Substitutions in a nanobody against a Spirosoma ACT domain-containing protein

The target is an ACT domain-containing protein from Spirosoma.

Target sequence: MNVNTNAIDWYQVSYAITGFDRPSFVRDIAEVIPQDDTCQLTQLCFEADGVRASGWLTVRVQQKQGFITIDNRLRAVRGIVSVKADQSQFANS

Starting nanobody sequence: QVQLQESGGGLVQAGGSLRLSCAASGRTDSIINMGWYRQAPGKEREFVATIYSLGAIYYADSVKGRFTISRDNAKNTVYLQMNSLKPEDTAVYYCAAVTFEVEYGYPRKYSLALYWGQGTQVTVSS

Here is the predicted structure of the unmutated complex.
């Protein structure tokens, strides 16, 4: 249970991602997500076959502006084809 | 699978220093980052500091400038040097590791796993 109570709300964002696979592709995706007071990578599920990769990752952010930063970082990973965000708020997860 | 062992906690007066250690064993090559979280009585666990395998370091604002995270690659050990300690730093400190899990097959499947140590008590007296 990592969620704020009083002064800070956490937002949960899931990113559906597709791209061209390569060595370290999925690891590079995971590594653009900050892990600090404002952002945490909480889930990741990908499948890759050496040609294509697709999957999801989930982050928690304290500020909605974090969505834009993460979206921009993800789109900059070499091999990305699509990044689709699904913004939802979960108080506890 | 990764196992984490913390050490270095204790009782210290305000203004003092402690150094926490977290030794990782097992499949340490799967670690993306290691770090420290803390939980004071009656409060939720909060982020303190993390260090990524590639060297990026992040701190909570409340500890920035007072705490330093570092890594000894040869020992697979992460340290938290805590200086200028305050009573508000009193908590159980947990080492955490995030690992990149791969299931080899066709297709390959990737996921994260989160591992925690048992925790070490830090008590800062006024």
């Amino acid at each position: 249970m990592n969620v704020n109570t009083n002064a800070i709300d956490w937002y949960q964002v899931s990113y559906a991602i597709t791209g061209f696979d390569r060595p370290s592709f999925v690891r590079d995706i995971a590594e653009v997500i900050p892990q600090d007071d404002t952002c945490q990578l909480t889930q990741l599920c990908f499948e890759a076959d050496g040609v294509r990769a697709s999957g999801w990752l989930t982050v928690r952010v304290q500020q909605k502006q974090g969505f834009i930063t993460i979206d921009n970082r993800l789109r900059a990973v070499r091999g990305i084809v699509s990044v689709k965000a699904d913004q939802s708020q979960f108080a506890n997860s | 699978q990764v196992q984490l062992q913390e050490s270095g906690g204790g009782l210290v007066q305000a203004g003092g220093s402690l150094r926490l250690s977290c030794a990782a064993s097992g499949r340490t090559d799967s670690i993306i980052n290691m770090g420290w979280y803390r939980q004071a009585p009656g409060k939720e666990r909060e982020f303190v500091a993390t260090i990524y395998s590639l060297g990026a370091i992040y701190y909570a604002d409340s500890v920035k400038g007072r705490f330093t995270i570092s890594r000894d690659n040869a020992k697979n050990t992460v340290y938290l040097q805590m200086n200028s300690l305050k009573p508000e730093d009193t908590a159980v400190y947990y080492c955490a590791a995030v690992t990149f899990e791969v299931e080899y097959g066709y297709p390959r499947k990737y996921s994260l796993a989160l591992y925690w140590g048992q925790g070490t008590q830090v008590t800062v007296s006024s």

All structures and effects on binding here are computed predictions, not measurements.

1. Y58K and R108S change CDR2 Tyr58, which rests on target Pro34, and CDR3 Arg108, which forms a salt bridge with target Asp21. In the modelled complex, the candidate binds about as favorably as the starting design, which remains the incumbent. Lys58 pairs with target Asp36, perhaps offsetting the lost bridge, while Ser108 keeps a backbone hydrogen bond to target Ala48.

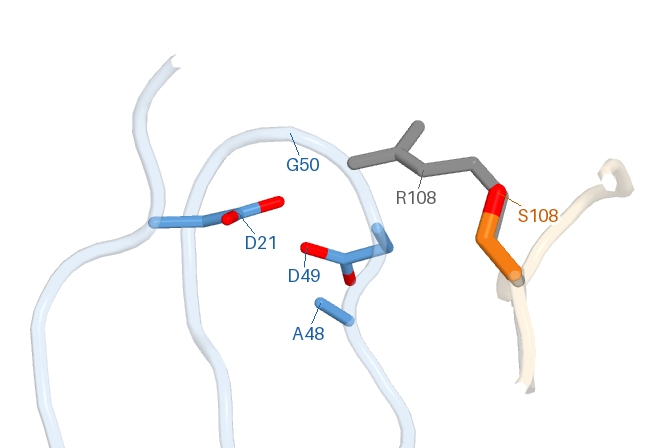
R108S, with the old side chain gray, the new one orange, and target Asp21, Ala48, Asp49 and Gly50 blue. Each close-up shows one of several predicted models, with close polar atoms joined by dashes; a bond that most other predictions lack is treated as absent in the text.

2. Y58N alone replaces the ring lying against target Pro34 with a small amide. The predicted effect on binding is negligible. The nanobody shifts and Asn58 meets target Asp37, suggesting that the ring is dispensable.

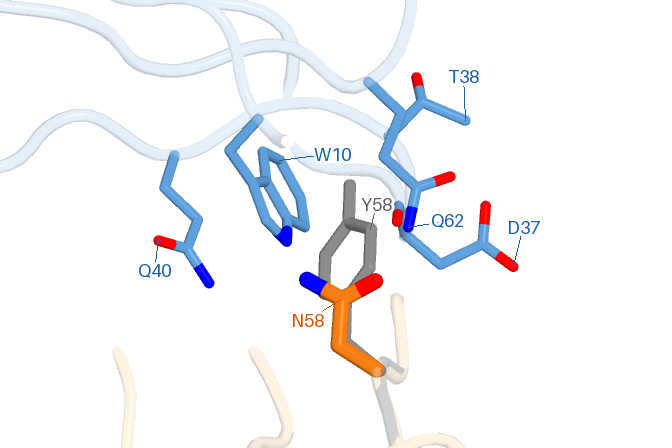
Y58N near target Asp37, Thr38 and Gln40, with the incumbent laid onto the new pose.

3. Y58F removes the hydroxyl from that ring, and Y110T replaces a CDR3 tyrosine touching target Val26 and Phe46. With both in place, the incumbent is expected to be roughly matched. Phe58 spans target Pro34 to Asp36. Thr110 stops packing against target Phe46 but keeps the backbone hydrogen bond to it, which may matter more.

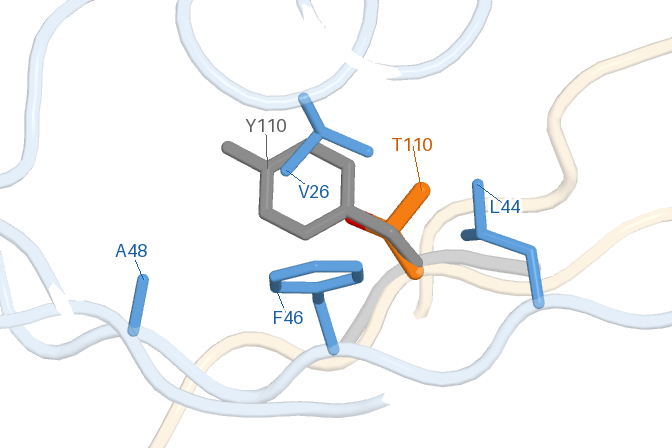
Y110T beside target Val26, Leu44, Phe46 and Ala48.

4. Y52R replaces a CDR2 tyrosine that touches target Gln35 and hydrogen-bonds to the backbone of target Ile33. The modelled candidate binds about as well as the incumbent. Arg52 forms a salt bridge with target Glu31 and bonds to the target backbone at Ala30, Glu31 and Ile33. The cost of desolvating and ordering arginine may cancel these gains.

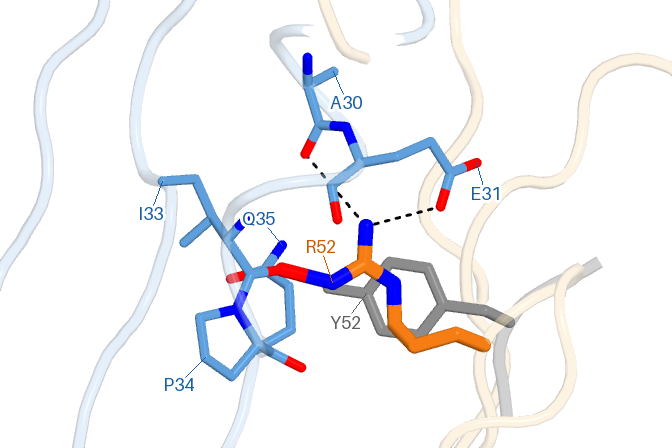
Y52R with target Ala30, Glu31, Ile33 and Gln35.

5. Y106D puts a carboxylate where a CDR3 tyrosine leans on target Asp49. The prediction for binding is strongly unfavorable. No reliable pose emerges, so new contacts cannot be read, but repulsion between the two aspartates is a plausible cause.

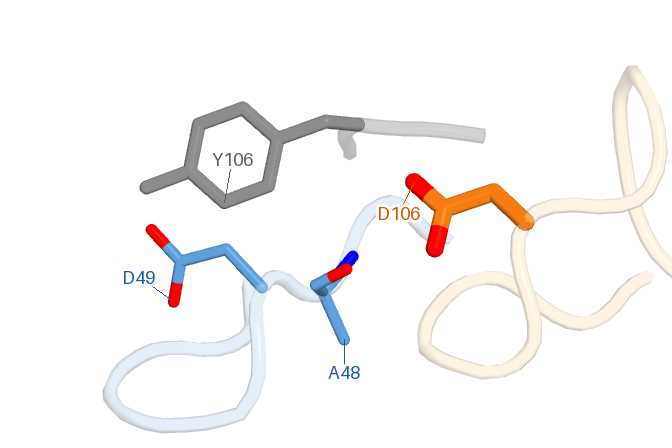
Y106D laid onto the incumbent's pose, near target Ala48 and Asp49.

6. S30Y enlarges a CDR1 serine that grazes target Arg27, while Y52V shortens the tyrosine contacting target Ile33 and Gln35. If both are made, predicted binding stays close to the incumbent's. Neither new residue holds a steady contact, so the contacts of binder Tyr52 seem inessential.

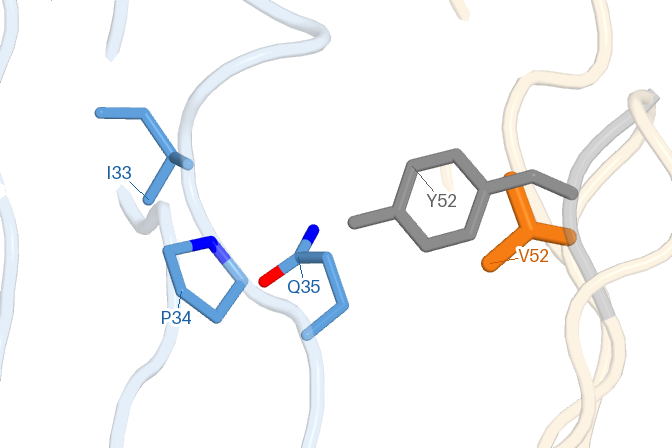
Y52V beside target Ile33, Pro34 and Gln35.

7. S111F places a ring at a CDR3 serine that only brushes target Leu44. In the computed complex, the candidate binds about as favorably as the incumbent. Phe111 makes the same marginal contact, apparently burying little of its added surface.

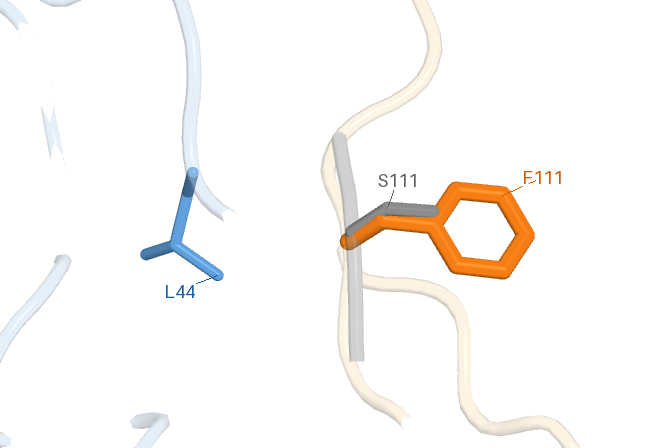
S111F near target Leu44.

8. S111W gives that serine, at the edge of target Leu44, a still larger replacement. The expected effect on binding is again minimal. Trp111 hardly reaches the leucine either, so extra bulk does not ensure extra packing.

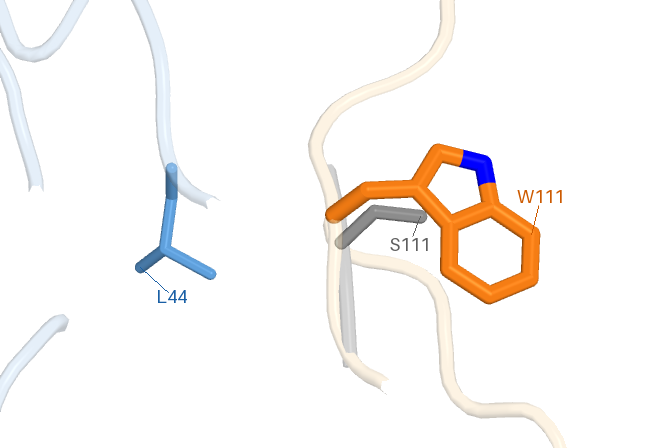
S111W near target Leu44.

9. L112I moves the branch point of a CDR3 side chain lying against target Leu41 and Leu44. With this substitution, the incumbent is predicted to be outperformed, and L112I is carried forward. Ile112 keeps both contacts and adds target Thr42 and Gln43. Beta-branched residues favor extended backbones, which may help it lie along this target strand.

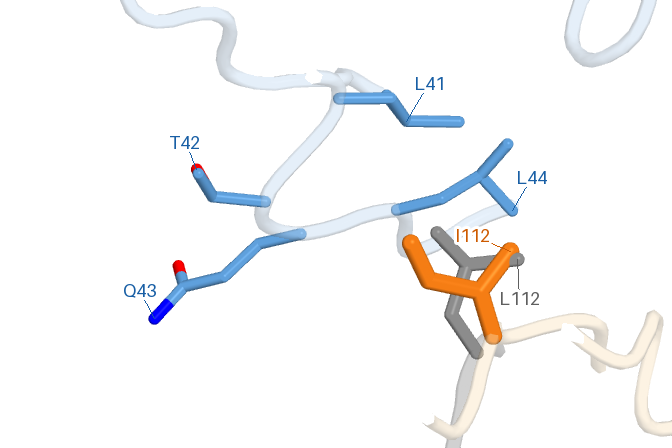
L112I against target Leu41, Thr42, Gln43 and Leu44.

10. I32S makes a CDR1 isoleucine that touches target Glu31 small and polar. The modelled candidate binds far less favorably than the incumbent. Ser32 has no stable contact and the pose shifts. Although hydrogen bonds form elsewhere, binder Ile31 and Tyr52 lose theirs to the target, suggesting that isoleucine helps position the neighboring loops.

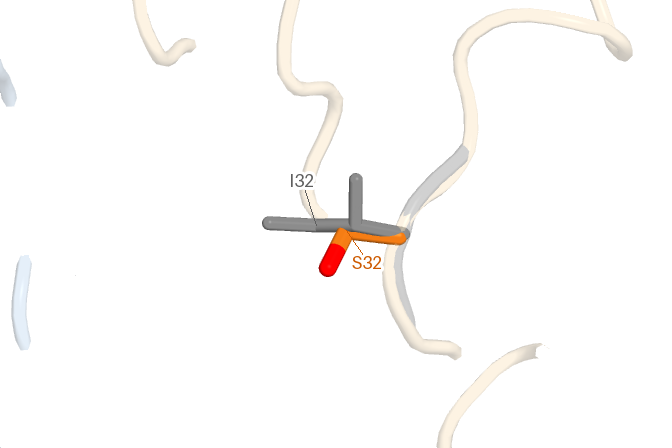
I32S, with the incumbent laid onto the new pose and no target residue close enough to draw.

11. S111L puts an aliphatic side chain at the serine skimming target Leu44. The predicted effect on binding is unfavorable. Leu111 gains a contact with target Cys45, and the contacts do not explain the setback.

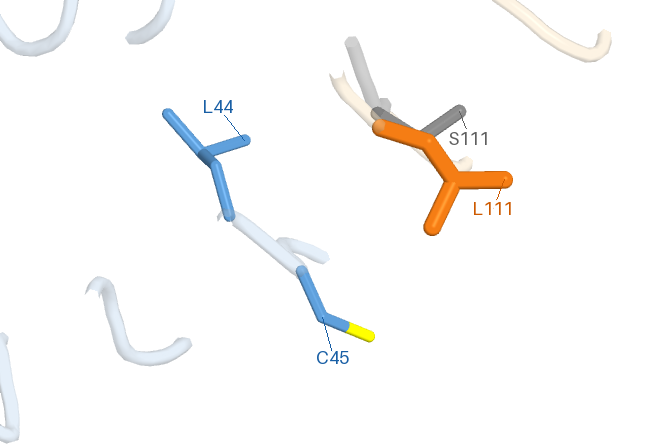
S111L with target Leu44 and Cys45.

12. F100L trims a CDR3 ring that sits against Val26 and Arg27 on a target helix. Once it is made, the incumbent is expected to be surpassed as a binder, so F100L joins L112I. Leu100 touches the same residues. A smaller hydrophobic group may fit more easily, though the contacts alone do not show why.

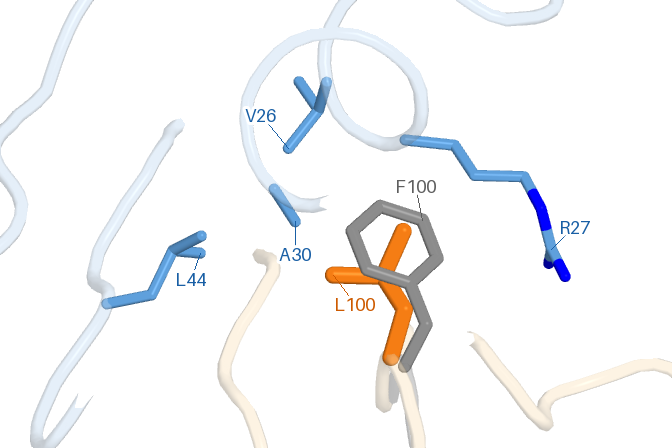
F100L among target Val26, Arg27, Ala30 and Leu44.

13. Y110V removes the ring contacting target Val26 and Phe46. In the model, this candidate binds about as well as the incumbent. Like threonine earlier, Val110 retains the packing with target Val26 and the backbone bond to target Phe46, again implying that the ring is optional.

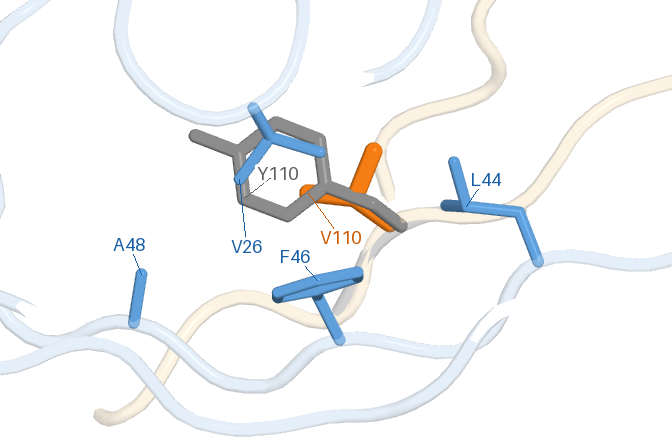
Y110V beside target Val26, Leu44, Phe46 and Ala48.

14. I32R introduces a positive charge at the isoleucine next to target Glu31. The computed effect on binding is unfavorable. Arg32 forms no salt bridge, instead hydrogen-bonding to target Ala30 and Gln35 and touching target Leu41, while binder Ile31 and Thr50 lose hydrogen bonds to the target. Together with I32S, this suggests a site suited to compact hydrophobic bulk.

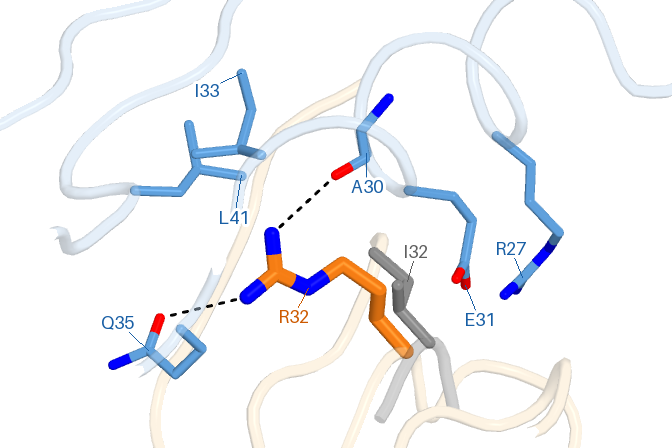
I32R among target Ala30, Glu31, Gln35 and Leu41.

15. Y52H changes the tyrosine now contacting target Glu31 and Ile33 through Gln35, and V98L lengthens a CDR3 valine that scarcely reaches target Gln35. With both made, the incumbent is predicted to be outperformed, and both are kept. His52 hydrogen-bonds to target Glu31 and the backbone of target Pro34, while binder Leu98 and Asn33 settle against target Gln35. Either substitution, or their combination, could be responsible.

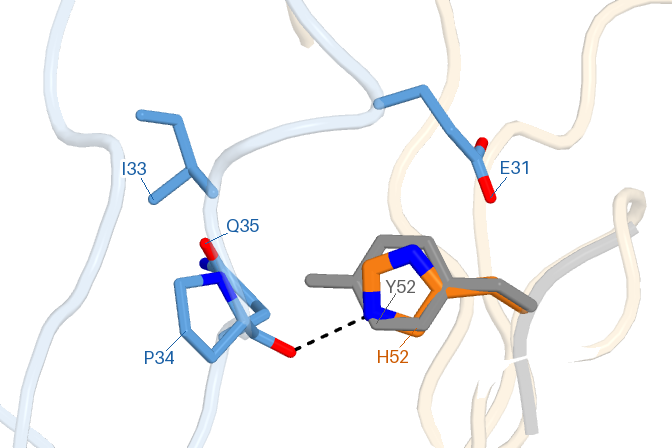
Y52H with target Glu31, Ile33, Pro34 and Gln35.

16. A113S adds a hydroxyl to a CDR3 alanine with no lasting target contact. The modelled candidate binds about as favorably as the incumbent. Contacts rearrange elsewhere, but Ser113 also stays clear of the target, which probably explains the tolerance.

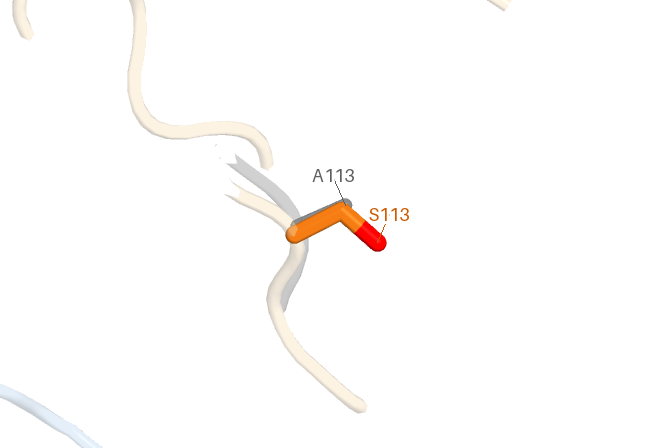
A113S, with no target residue near enough to draw.

17. Y106R offers a positive charge in place of the tyrosine on target Asp49. Predicted binding is essentially unchanged. Arg106 finds no steady partner, so the Y106D penalty more likely reflects added negative charge than loss of the ring.

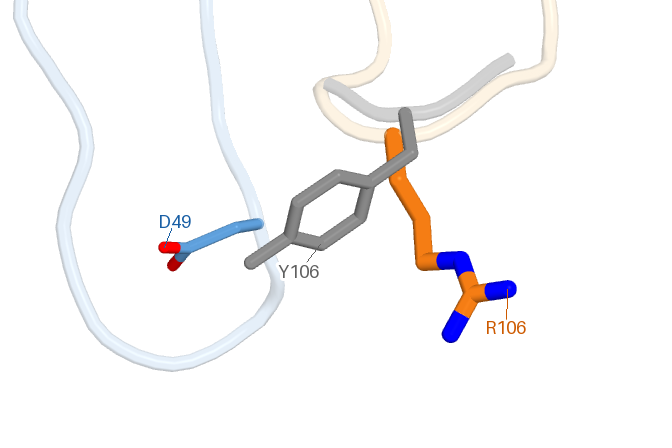
Y106R near target Asp49.

18. Y58W enlarges the ring now resting on target Pro34 and Asp36, and S111M extends the serine grazing target Leu44. If both go ahead, the incumbent is expected to remain the better binder. Trp58 touches only target Pro34, binder His52 loses its hold on that proline, and Met111 adds no contact. Crowding by tryptophan is possible, but the two effects cannot be separated.

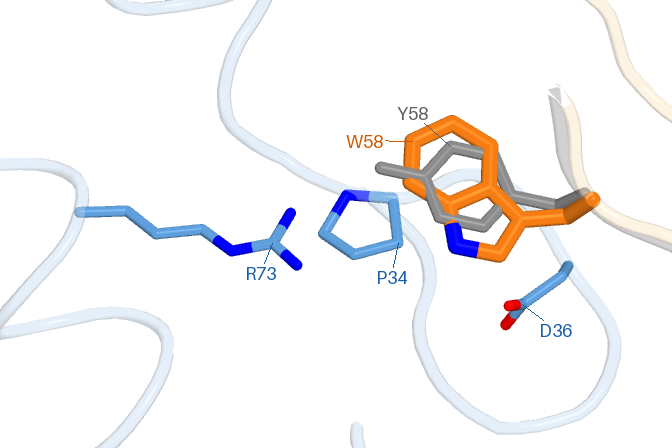
Y58W with target Pro34, Asp36 and Arg73.

19. L54N makes a CDR2 leucine lying on target Glu31 polar. In the computed complex, the candidate binds about as well as the incumbent, which is retained. Asn54 preserves the contact, which apparently does not require a hydrophobic side chain.

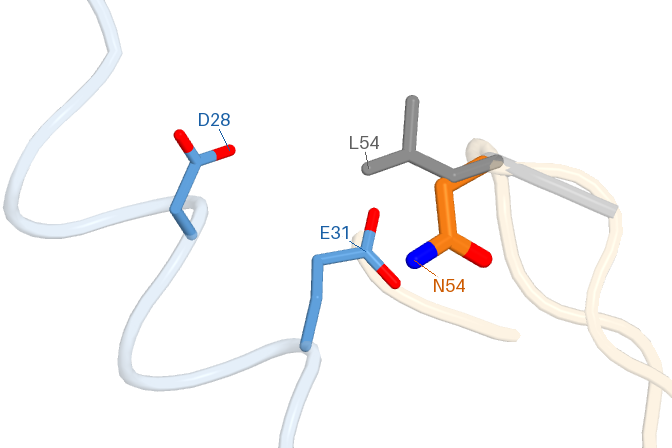
L54N beside target Asp28 and Glu31.

The best design of the series carries Y52H, V98L, F100L and L112I, and is predicted to bind far more favorably than the starting nanobody.

Final sequence: QVQLQESGGGLVQAGGSLRLSCAASGRTDSIINMGWYRQAPGKEREFVATIHSLGAIYYADSVKGRFTISRDNAKNTVYLQMNSLKPEDTAVYYCAALTLEVEYGYPRKYSIALYWGQGTQVTVSS

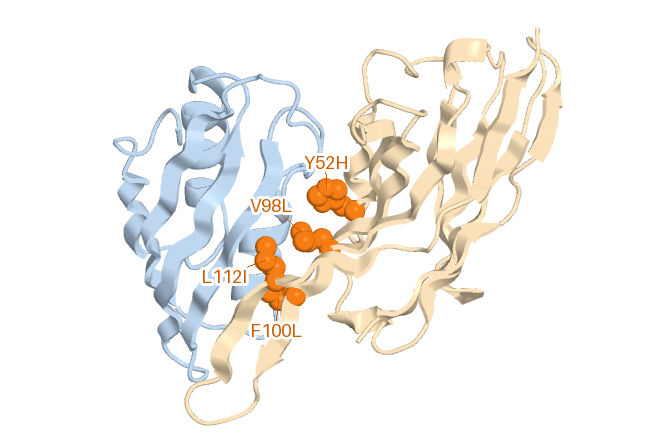
The final complex, with the target pale blue, the binder pale orange and the side chains that differ from the start as orange spheres.

The predictions favor a binder that lays medium-sized hydrophobic side chains against this target: Ile112 along the target strand from Leu41 to Leu44, Leu100 on target Val26 and Arg27, and Ile32 by target Ala30. They also favor binder His52 and Leu98 as a pair, supplying hydrogen bonds and packing around target Glu31, Pro34 and Gln35. Binder positions 108 and 110 bond through their backbones to target Ala48 and Phe46, and keep those bonds with the smaller side chains tried.

The predictions argue against serine or arginine at binder position 32, aspartate at 106, leucine at 111, and Trp58 combined with Met111. Binder positions 54 and 113 accept the polar replacements tried, without benefit. Candidates with new salt bridges only match the incumbent, so the modelled preference appears to be for side chains that fit the local shape, more than for added charge or bulk.